# Fitting an antibody to a charged patch on an RNA methyltransferase

A surface that mixes acids, bases, aromatic rings and exposed backbone poses an awkward chemical problem. A binder has to cover the greasy parts while compensating the polar groups for the water they lose. Here that surface belongs to ribosomal RNA large subunit methyltransferase I from Bacteroidota, possibly just one domain of it, and the binder is an antibody Fv. All structures and binding effects are computed, and none has been tested experimentally.

Target sequence: MAYSSIILKKGKQEPLLRKHPWIFSGAIHHHEGEVNVGDIVAVYSFDRQLMGYGLFEEGSLAVKMISFETSPDEEDF

Starting antibody: VH: QVQLQESGPGLVAPSQSLSITCTVSGFPLTKYEVNWVRQPPGKGLEWLGMILTIRFINYNSALKSRLSISKDNSKSQVFLKMNSLHTDDTARYYCARMQIQGLLYWGQGTTVTVSS VL: DIVLTQSPASLSASVGETVTITCRASGNIYKNLAWYQQKQGKSPQLLVYYADELADGVPSRFSGSGSGTQYSLKINSLQPDDFGSYYCQHSRNLPRTFGGGTKLEIK

Numbering runs sequentially along each chain. At the start, the heavy chain lies across the target loop from Phe46 to Leu50, and the light chain meets the target from His29 to Glu34. Each mutant is built on, and compared with, the best design so far, called the working design.

## The heavy-chain loops

How does heavy-chain Thr53→Val fare against the target? It is predicted to fare far worse. The threonine, in CDR-H2, only grazes target Tyr53 and Ser71, yet with valine the complex cannot be modeled reliably. Valine has a similar shape but no hydroxyl, so that group may matter to the loop itself. The contacts alone do not explain the loss.

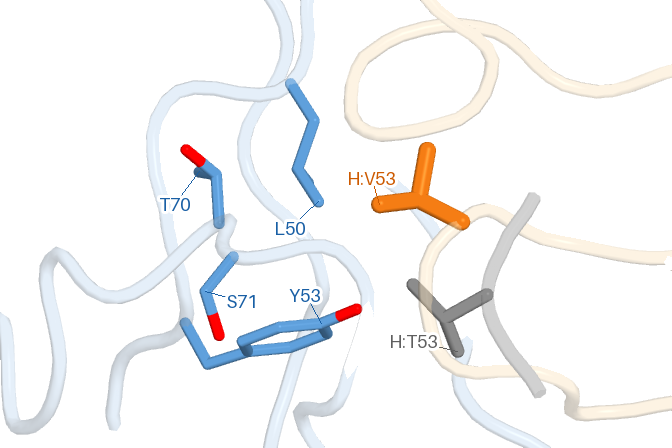
Heavy-chain Thr53→Val near target Tyr53 and Ser71, with the old side chain gray, the new one orange and target residues blue. Each close-up shows one of several predicted models, with close polar atoms joined by dashes; only those that persist from model to model count as bonds in the text.

Does heavy-chain Met98→Phe + Ile100→Pro do anything to binding? Yes, it is predicted to weaken it greatly. These CDR-H3 residues originally rest against target Arg48 and Phe46, respectively, and the mutant finds no convincing placement. Phenylalanine is bulkier than methionine, while proline stiffens the backbone and removes its NH. Either could disturb the loop.

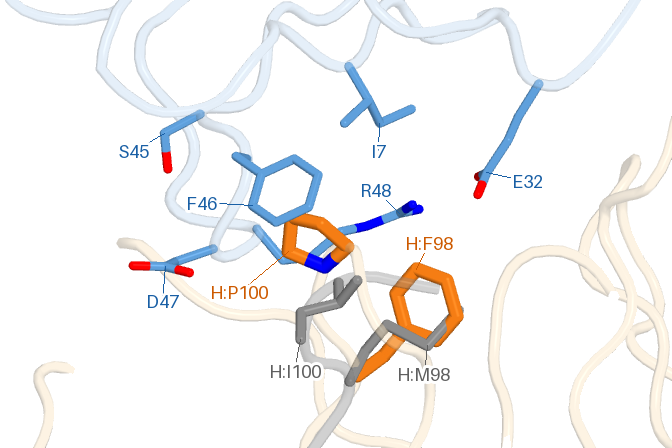
Heavy-chain Met98→Phe + Ile100→Pro, overlaid on the earlier pose, near target Phe46 and Arg48.

Is the interaction likely to be reinforced by heavy-chain Gln99→Tyr? Yes, the prediction improves, and this becomes the working design. Glutamine touches target Asp47, whereas tyrosine also covers Phe46, plausibly because its broad ring suits an aromatic neighbor. Heavy-chain Tyr32 gains packing and a hydrogen bond with target Asp47, and heavy-chain Thr30 reaches target Pro72. Heavy-chain Gln101 loses its packing against target His30.

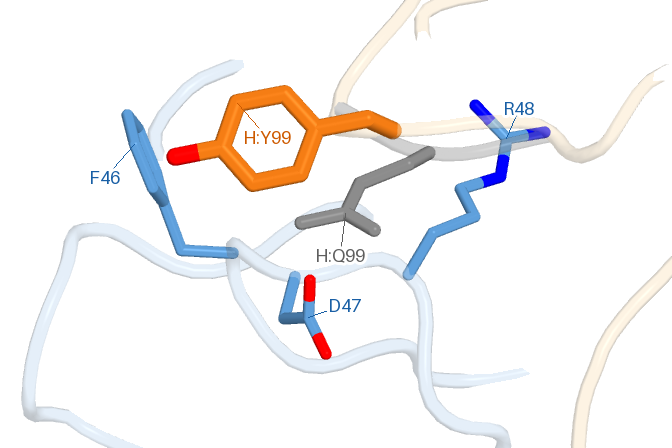
Heavy-chain Gln99→Tyr beside target Phe46 and Asp47.

## CDR-H2 and the light-chain contacts

Does heavy-chain Leu52→Tyr + Thr53→Asn + light-chain Tyr50→Thr damage binding? It does, and predicted binding suffers badly. Leucine lies against target Tyr44 and Leu50, but the larger tyrosine keeps only Leu50. Asparagine gives up the contact that threonine now makes with target Pro72. The new light-chain threonine still meets target His29 and His30, although light-chain Arg96 loses its salt bridge to target Glu32. Poorer CDR-H2 packing may contribute, but no single mutation can be blamed.

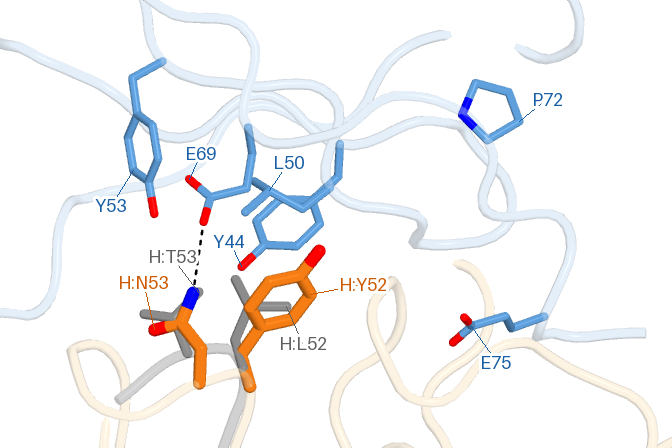
Heavy-chain Leu52→Tyr + Thr53→Asn near target Tyr44, Leu50 and Pro72.

Does light-chain Ser91→Tyr give the target a stronger partner? No, the model suggests a weaker one. Both residues at this CDR-L3 position merely brush target Glu32, so the ring adds little. Heavy-chain Gln101 gains a hydrogen bond to that glutamate, but heavy-chain Arg97 loses a salt bridge to target Asp47, and contacts with target Pro72 and Glu75 disappear. The extra bulk may shift how the antibody sits.

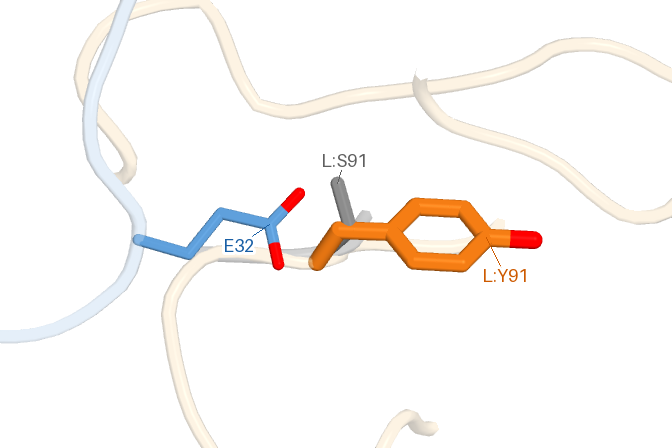
Light-chain Ser91→Tyr beside target Glu32.

How does heavy-chain Lys31→Gln + Thr53→Phe + light-chain Tyr49→Ile compare with the working design? Its computed fit is far worse. Lys31, in CDR-H1, normally rests on target Gln49 and bonds backbone to backbone with target Leu50. Thr53 touches target Pro72, and the framework Tyr49 touches target Phe46. With all three replaced, no dependable complex emerges, leaving their separate effects unknown.

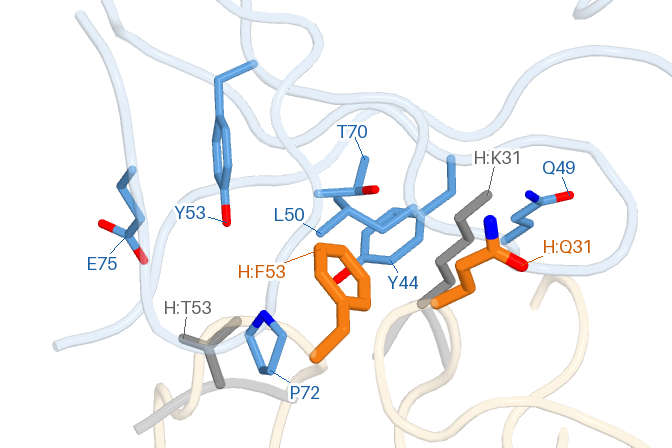
Heavy-chain Lys31→Gln + Thr53→Phe, overlaid on the earlier pose, near target Gln49, Leu50 and Pro72.

## The target loop around Asp47

Does heavy-chain Tyr32→Leu make any difference? Yes, modeled binding weakens sharply. This CDR-H1 tyrosine lies along target Asp47, Arg48 and Gln49 and hydrogen-bonds to Asp47, while leucine holds no lasting contact. Heavy-chain Phe27 picks up target Gln49 as heavy-chain Lys31 lets it go. A flat ring with a polar group may suit this stretch better than a branched hydrocarbon.

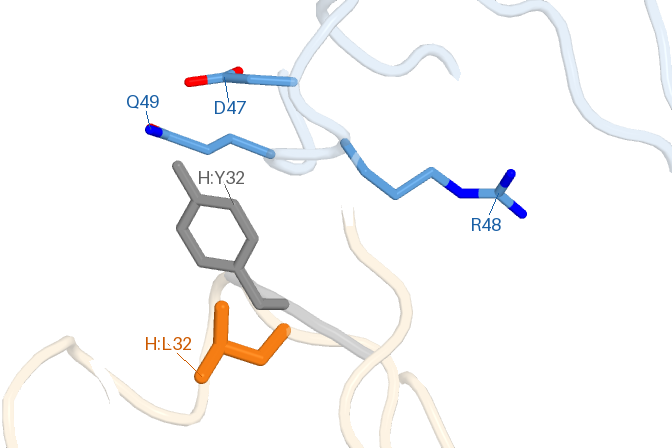
Heavy-chain Tyr32→Leu beside target Asp47, Arg48 and Gln49.

Is heavy-chain Ile57→Thr + Ile100→Lys + light-chain Arg96→Ser likely to reinforce the interaction? No, it is expected to undermine it severely. Ile57 hardly reaches target Met1, but Ile100 packs against target Phe46 and makes backbone hydrogen bonds with Phe46 and Arg48. Light-chain Arg96 pairs with target Glu32, despite lying near the like-charged target Arg48. The mutant's placement is uncertain. Removing that salt bridge or bringing lysine near target Arg48 could each be costly.

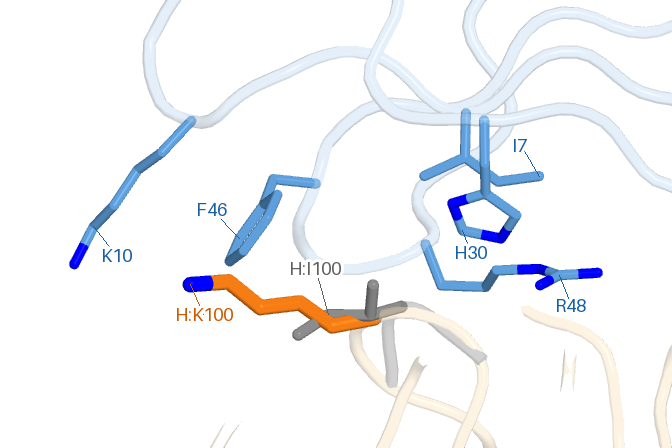
Heavy-chain Ile100→Lys, overlaid on the earlier pose, near target Lys10, Phe46 and Arg48.

Is binding harmed by heavy-chain Tyr32→Phe + Thr53→Asp + Tyr99→Lys? In the prediction it is, and heavily, with no trustworthy arrangement found. Phenylalanine lacks the hydroxyl available to bond with target Asp47. Aspartate puts a charge where threonine meets target Pro72, and lysine removes the ring covering target Phe46 and Asp47. Any of these might contribute.

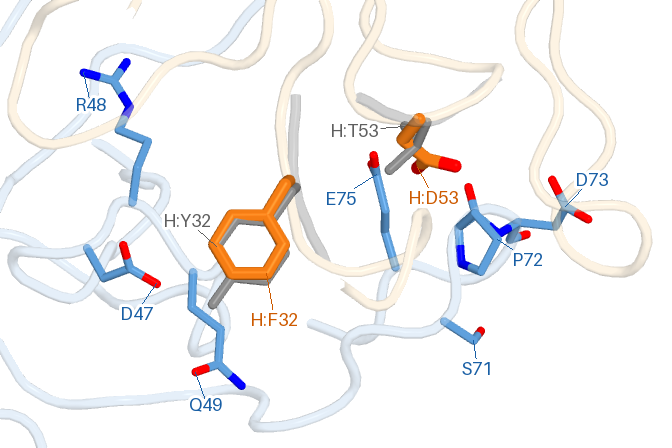
Heavy-chain Tyr32→Phe + Thr53→Asp, overlaid on the earlier pose, near target Asp47, Gln49 and Pro72.

Would heavy-chain Tyr99→Leu make a stronger partner? No, a weaker one is predicted. Like the original glutamine, leucine touches target Asp47 but misses Phe46, and heavy-chain Tyr32 loses its hold on Asp47. This largely reverses the tyrosine's gains, suggesting that the ring's shape and reach matter more than greasiness alone.

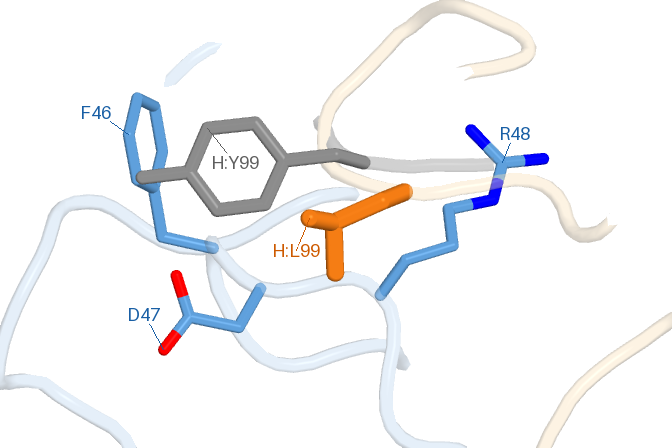
Heavy-chain Tyr99→Leu beside target Phe46 and Asp47.

## CDR-H3 and the surrounding loops

How does the antibody fare with heavy-chain Ile100→Ser + light-chain Arg92→Glu? It is predicted to fare better, and both mutations enter the working design. Serine keeps isoleucine's packing on target Phe46 and its backbone bonds with Phe46 and Arg48, so a large side chain seems unnecessary. Glutamate retains arginine's backbone bond with target Gly33 and adds another hydrogen bond to that backbone. Light-chain Asn32 also bonds to the backbone of target His31, while heavy-chain Glu33 loses its salt bridge to target Arg48. The credit cannot be divided between the two mutations.

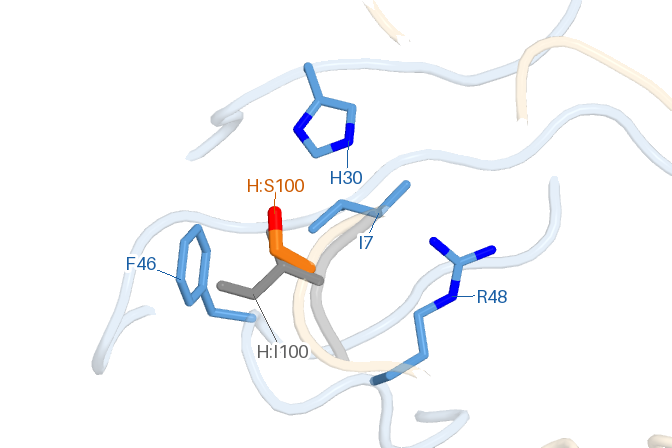
Heavy-chain Ile100→Ser near target Phe46 and Arg48.

Does heavy-chain Phe56→Met + Met98→Leu + light-chain Glu53→Asn affect binding at all? Yes, computed binding is much weaker. The new methionine still touches target Ala2, and the leucine still touches target Arg48. The shorter, neutral asparagine, however, loses glutamate's hydrogen bond to target His29, and heavy-chain Leu52 slips off target Leu50. Those losses may matter, though new contacts form with target Tyr44 and Glu32, and the size of the drop is not fully explained.

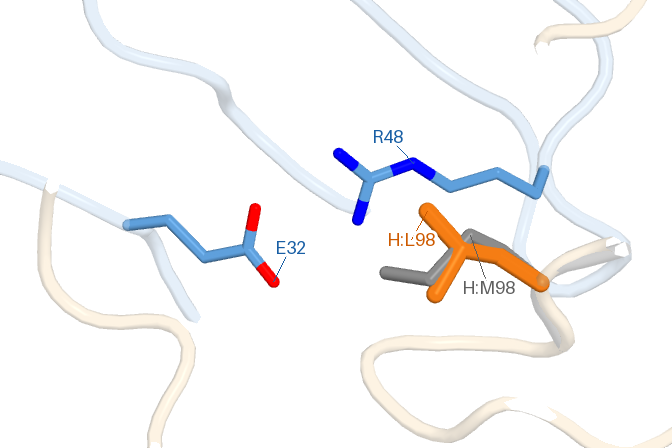
Heavy-chain Met98→Leu near target Glu32 and Arg48.

Will heavy-chain Glu33→Trp + Tyr99→Leu + light-chain Tyr49→Phe reinforce the interaction? No, it is predicted to undermine it greatly, and no binding position is well supported. Glu33 now only skims target Arg48, but tryptophan needs much more room. Both tyrosines pack against target Phe46. Tyr99→Leu is already unfavorable alone, and the other mutations may add to that cost.

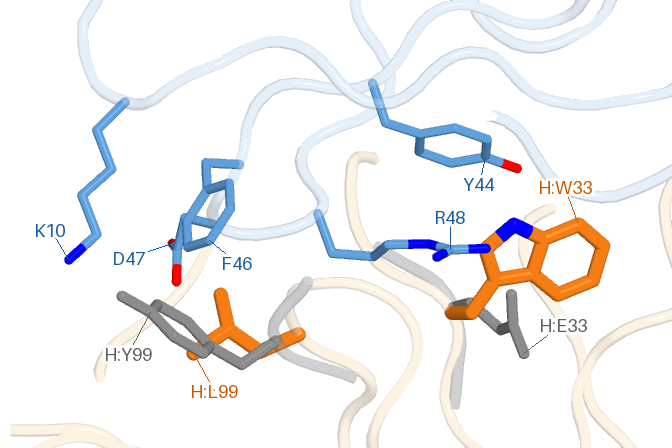
Heavy-chain Glu33→Trp + Tyr99→Leu, overlaid on the earlier pose, near target Phe46, Asp47 and Arg48.

Does heavy-chain Met98→Lys + Ser100→Asn + light-chain Arg96→Lys damage binding? It does, with a large predicted loss and no reliable docking. A positive charge replaces the methionine lying against target Arg48, which could cause repulsion. Asparagine might disturb serine's backbone bonds with target Phe46 and Arg48. The light-chain lysine keeps arginine's charge, but may not reproduce its pairing with target Glu32.

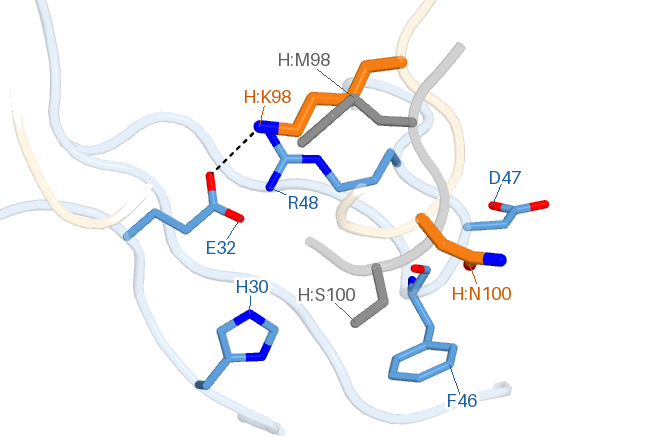
Heavy-chain Met98→Lys + Ser100→Asn near target Phe46 and Arg48.

## Contacts flanking the target loop

Does heavy-chain Gln101→Thr + light-chain Glu92→His offer the target a stronger partner? No, it is modeled as about equivalent, so the working design stays. Threonine settles against target His30, which glutamine only brushes. Histidine keeps the backbone bond with target Gly33 and trades glutamate's additional hydrogen bond for packing. Heavy-chain Glu33 regains its salt bridge to target Arg48, while light-chain Ser91 loses a hydrogen bond to target Glu32. The exchanges appear to balance.

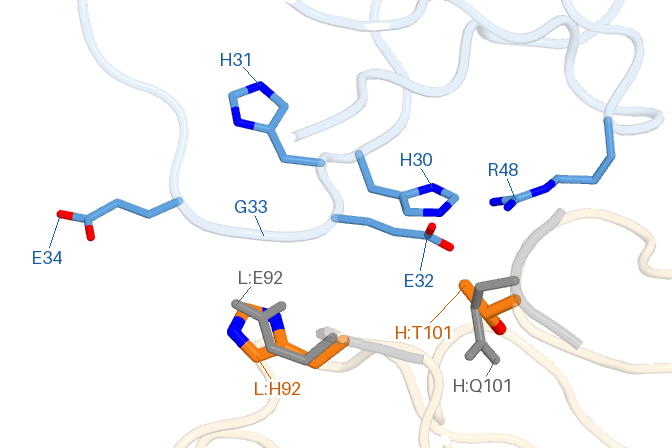
Heavy-chain Gln101→Thr + light-chain Glu92→His near target His30 and Gly33.

How does heavy-chain Tyr32→His + Phe56→Asp + Asn58→Gly fare? It fares better in the prediction, and all three mutations are kept. Histidine, another polar ring, retains target Gln49 but gives up tyrosine's contacts with Asp47 and Arg48. In CDR-H2, aspartate replaces phenylalanine's packing on target Ala2 with a hydrogen bond to its backbone, and also touches target Met1. Neither asparagine nor glycine at position 58 makes steady contact. Heavy-chain Met50 and light-chain Leu94 now meet target Met1 too. A better grip on the target's N-terminus may explain the gain, but no mutant isolates the cause.

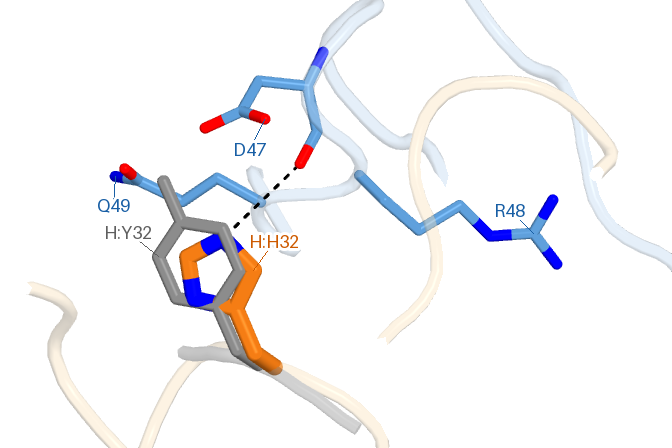
Heavy-chain Tyr32→His beside target Asp47, Arg48 and Gln49.

## The whole interface

The best design overall carries heavy-chain Tyr32→His + Phe56→Asp + Asn58→Gly + Gln99→Tyr + Ile100→Ser + light-chain Arg92→Glu. It is predicted to bind far better than the starting antibody, with a confidently modeled interface.

Final antibody: VH: QVQLQESGPGLVAPSQSLSITCTVSGFPLTKHEVNWVRQPPGKGLEWLGMILTIRDIGYNSALKSRLSISKDNSKSQVFLKMNSLHTDDTARYYCARMYSQGLLYWGQGTTVTVSS VL: DIVLTQSPASLSASVGETVTITCRASGNIYKNLAWYQQKQGKSPQLLVYYADELADGVPSRFSGSGSGTQYSLKINSLQPDDFGSYYCQHSENLPRTFGGGTKLEIK

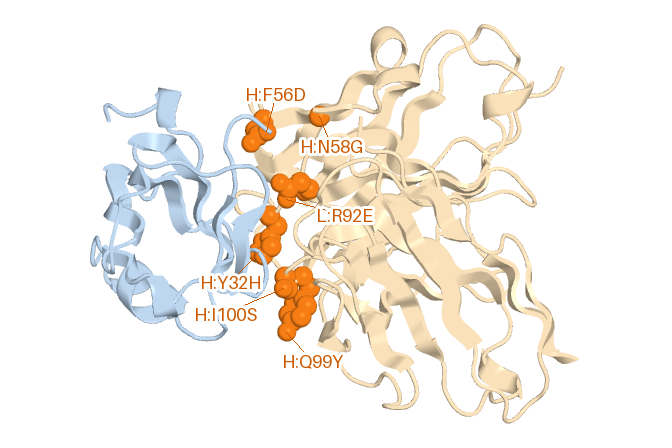
The final complex, with the target pale blue, the antibody pale orange and side chains that differ from the start shown as orange spheres.

The predictions favor a close fit along the target loop from Phe46 to Leu50. The clearest preferences are on the heavy chain: tyrosine at 99 to cover target Phe46 and Asp47, and a polar ring at 32 against target Gln49. Heavy-chain Lys31 and Ser100 supply backbone bonds, Arg97 pairs with target Asp47, Met98 rests on target Arg48, and Leu52 covers target Tyr44 and Leu50.

On the light chain, the favored design keeps Tyr49 against target Phe46, Tyr50 and Glu53 at target His29, and small Ser91 with positive Arg96 at target Glu32. Light-chain position 92 binds target Gly33 through its backbone and accepts varied side chains. At the target's N-terminus, the favored arrangement combines hydrophobic packing around Met1 with a hydrogen-bonding residue at heavy-chain 56.

The predictions argue against leucine at heavy-chain 32 or 99, valine at heavy-chain 53 and tyrosine at light-chain 91. More tentatively, since the evidence comes from combined mutations, they discourage other replacements of heavy-chain Thr53 or Met98, proline at heavy-chain 100, and added positive charge beside target Arg48.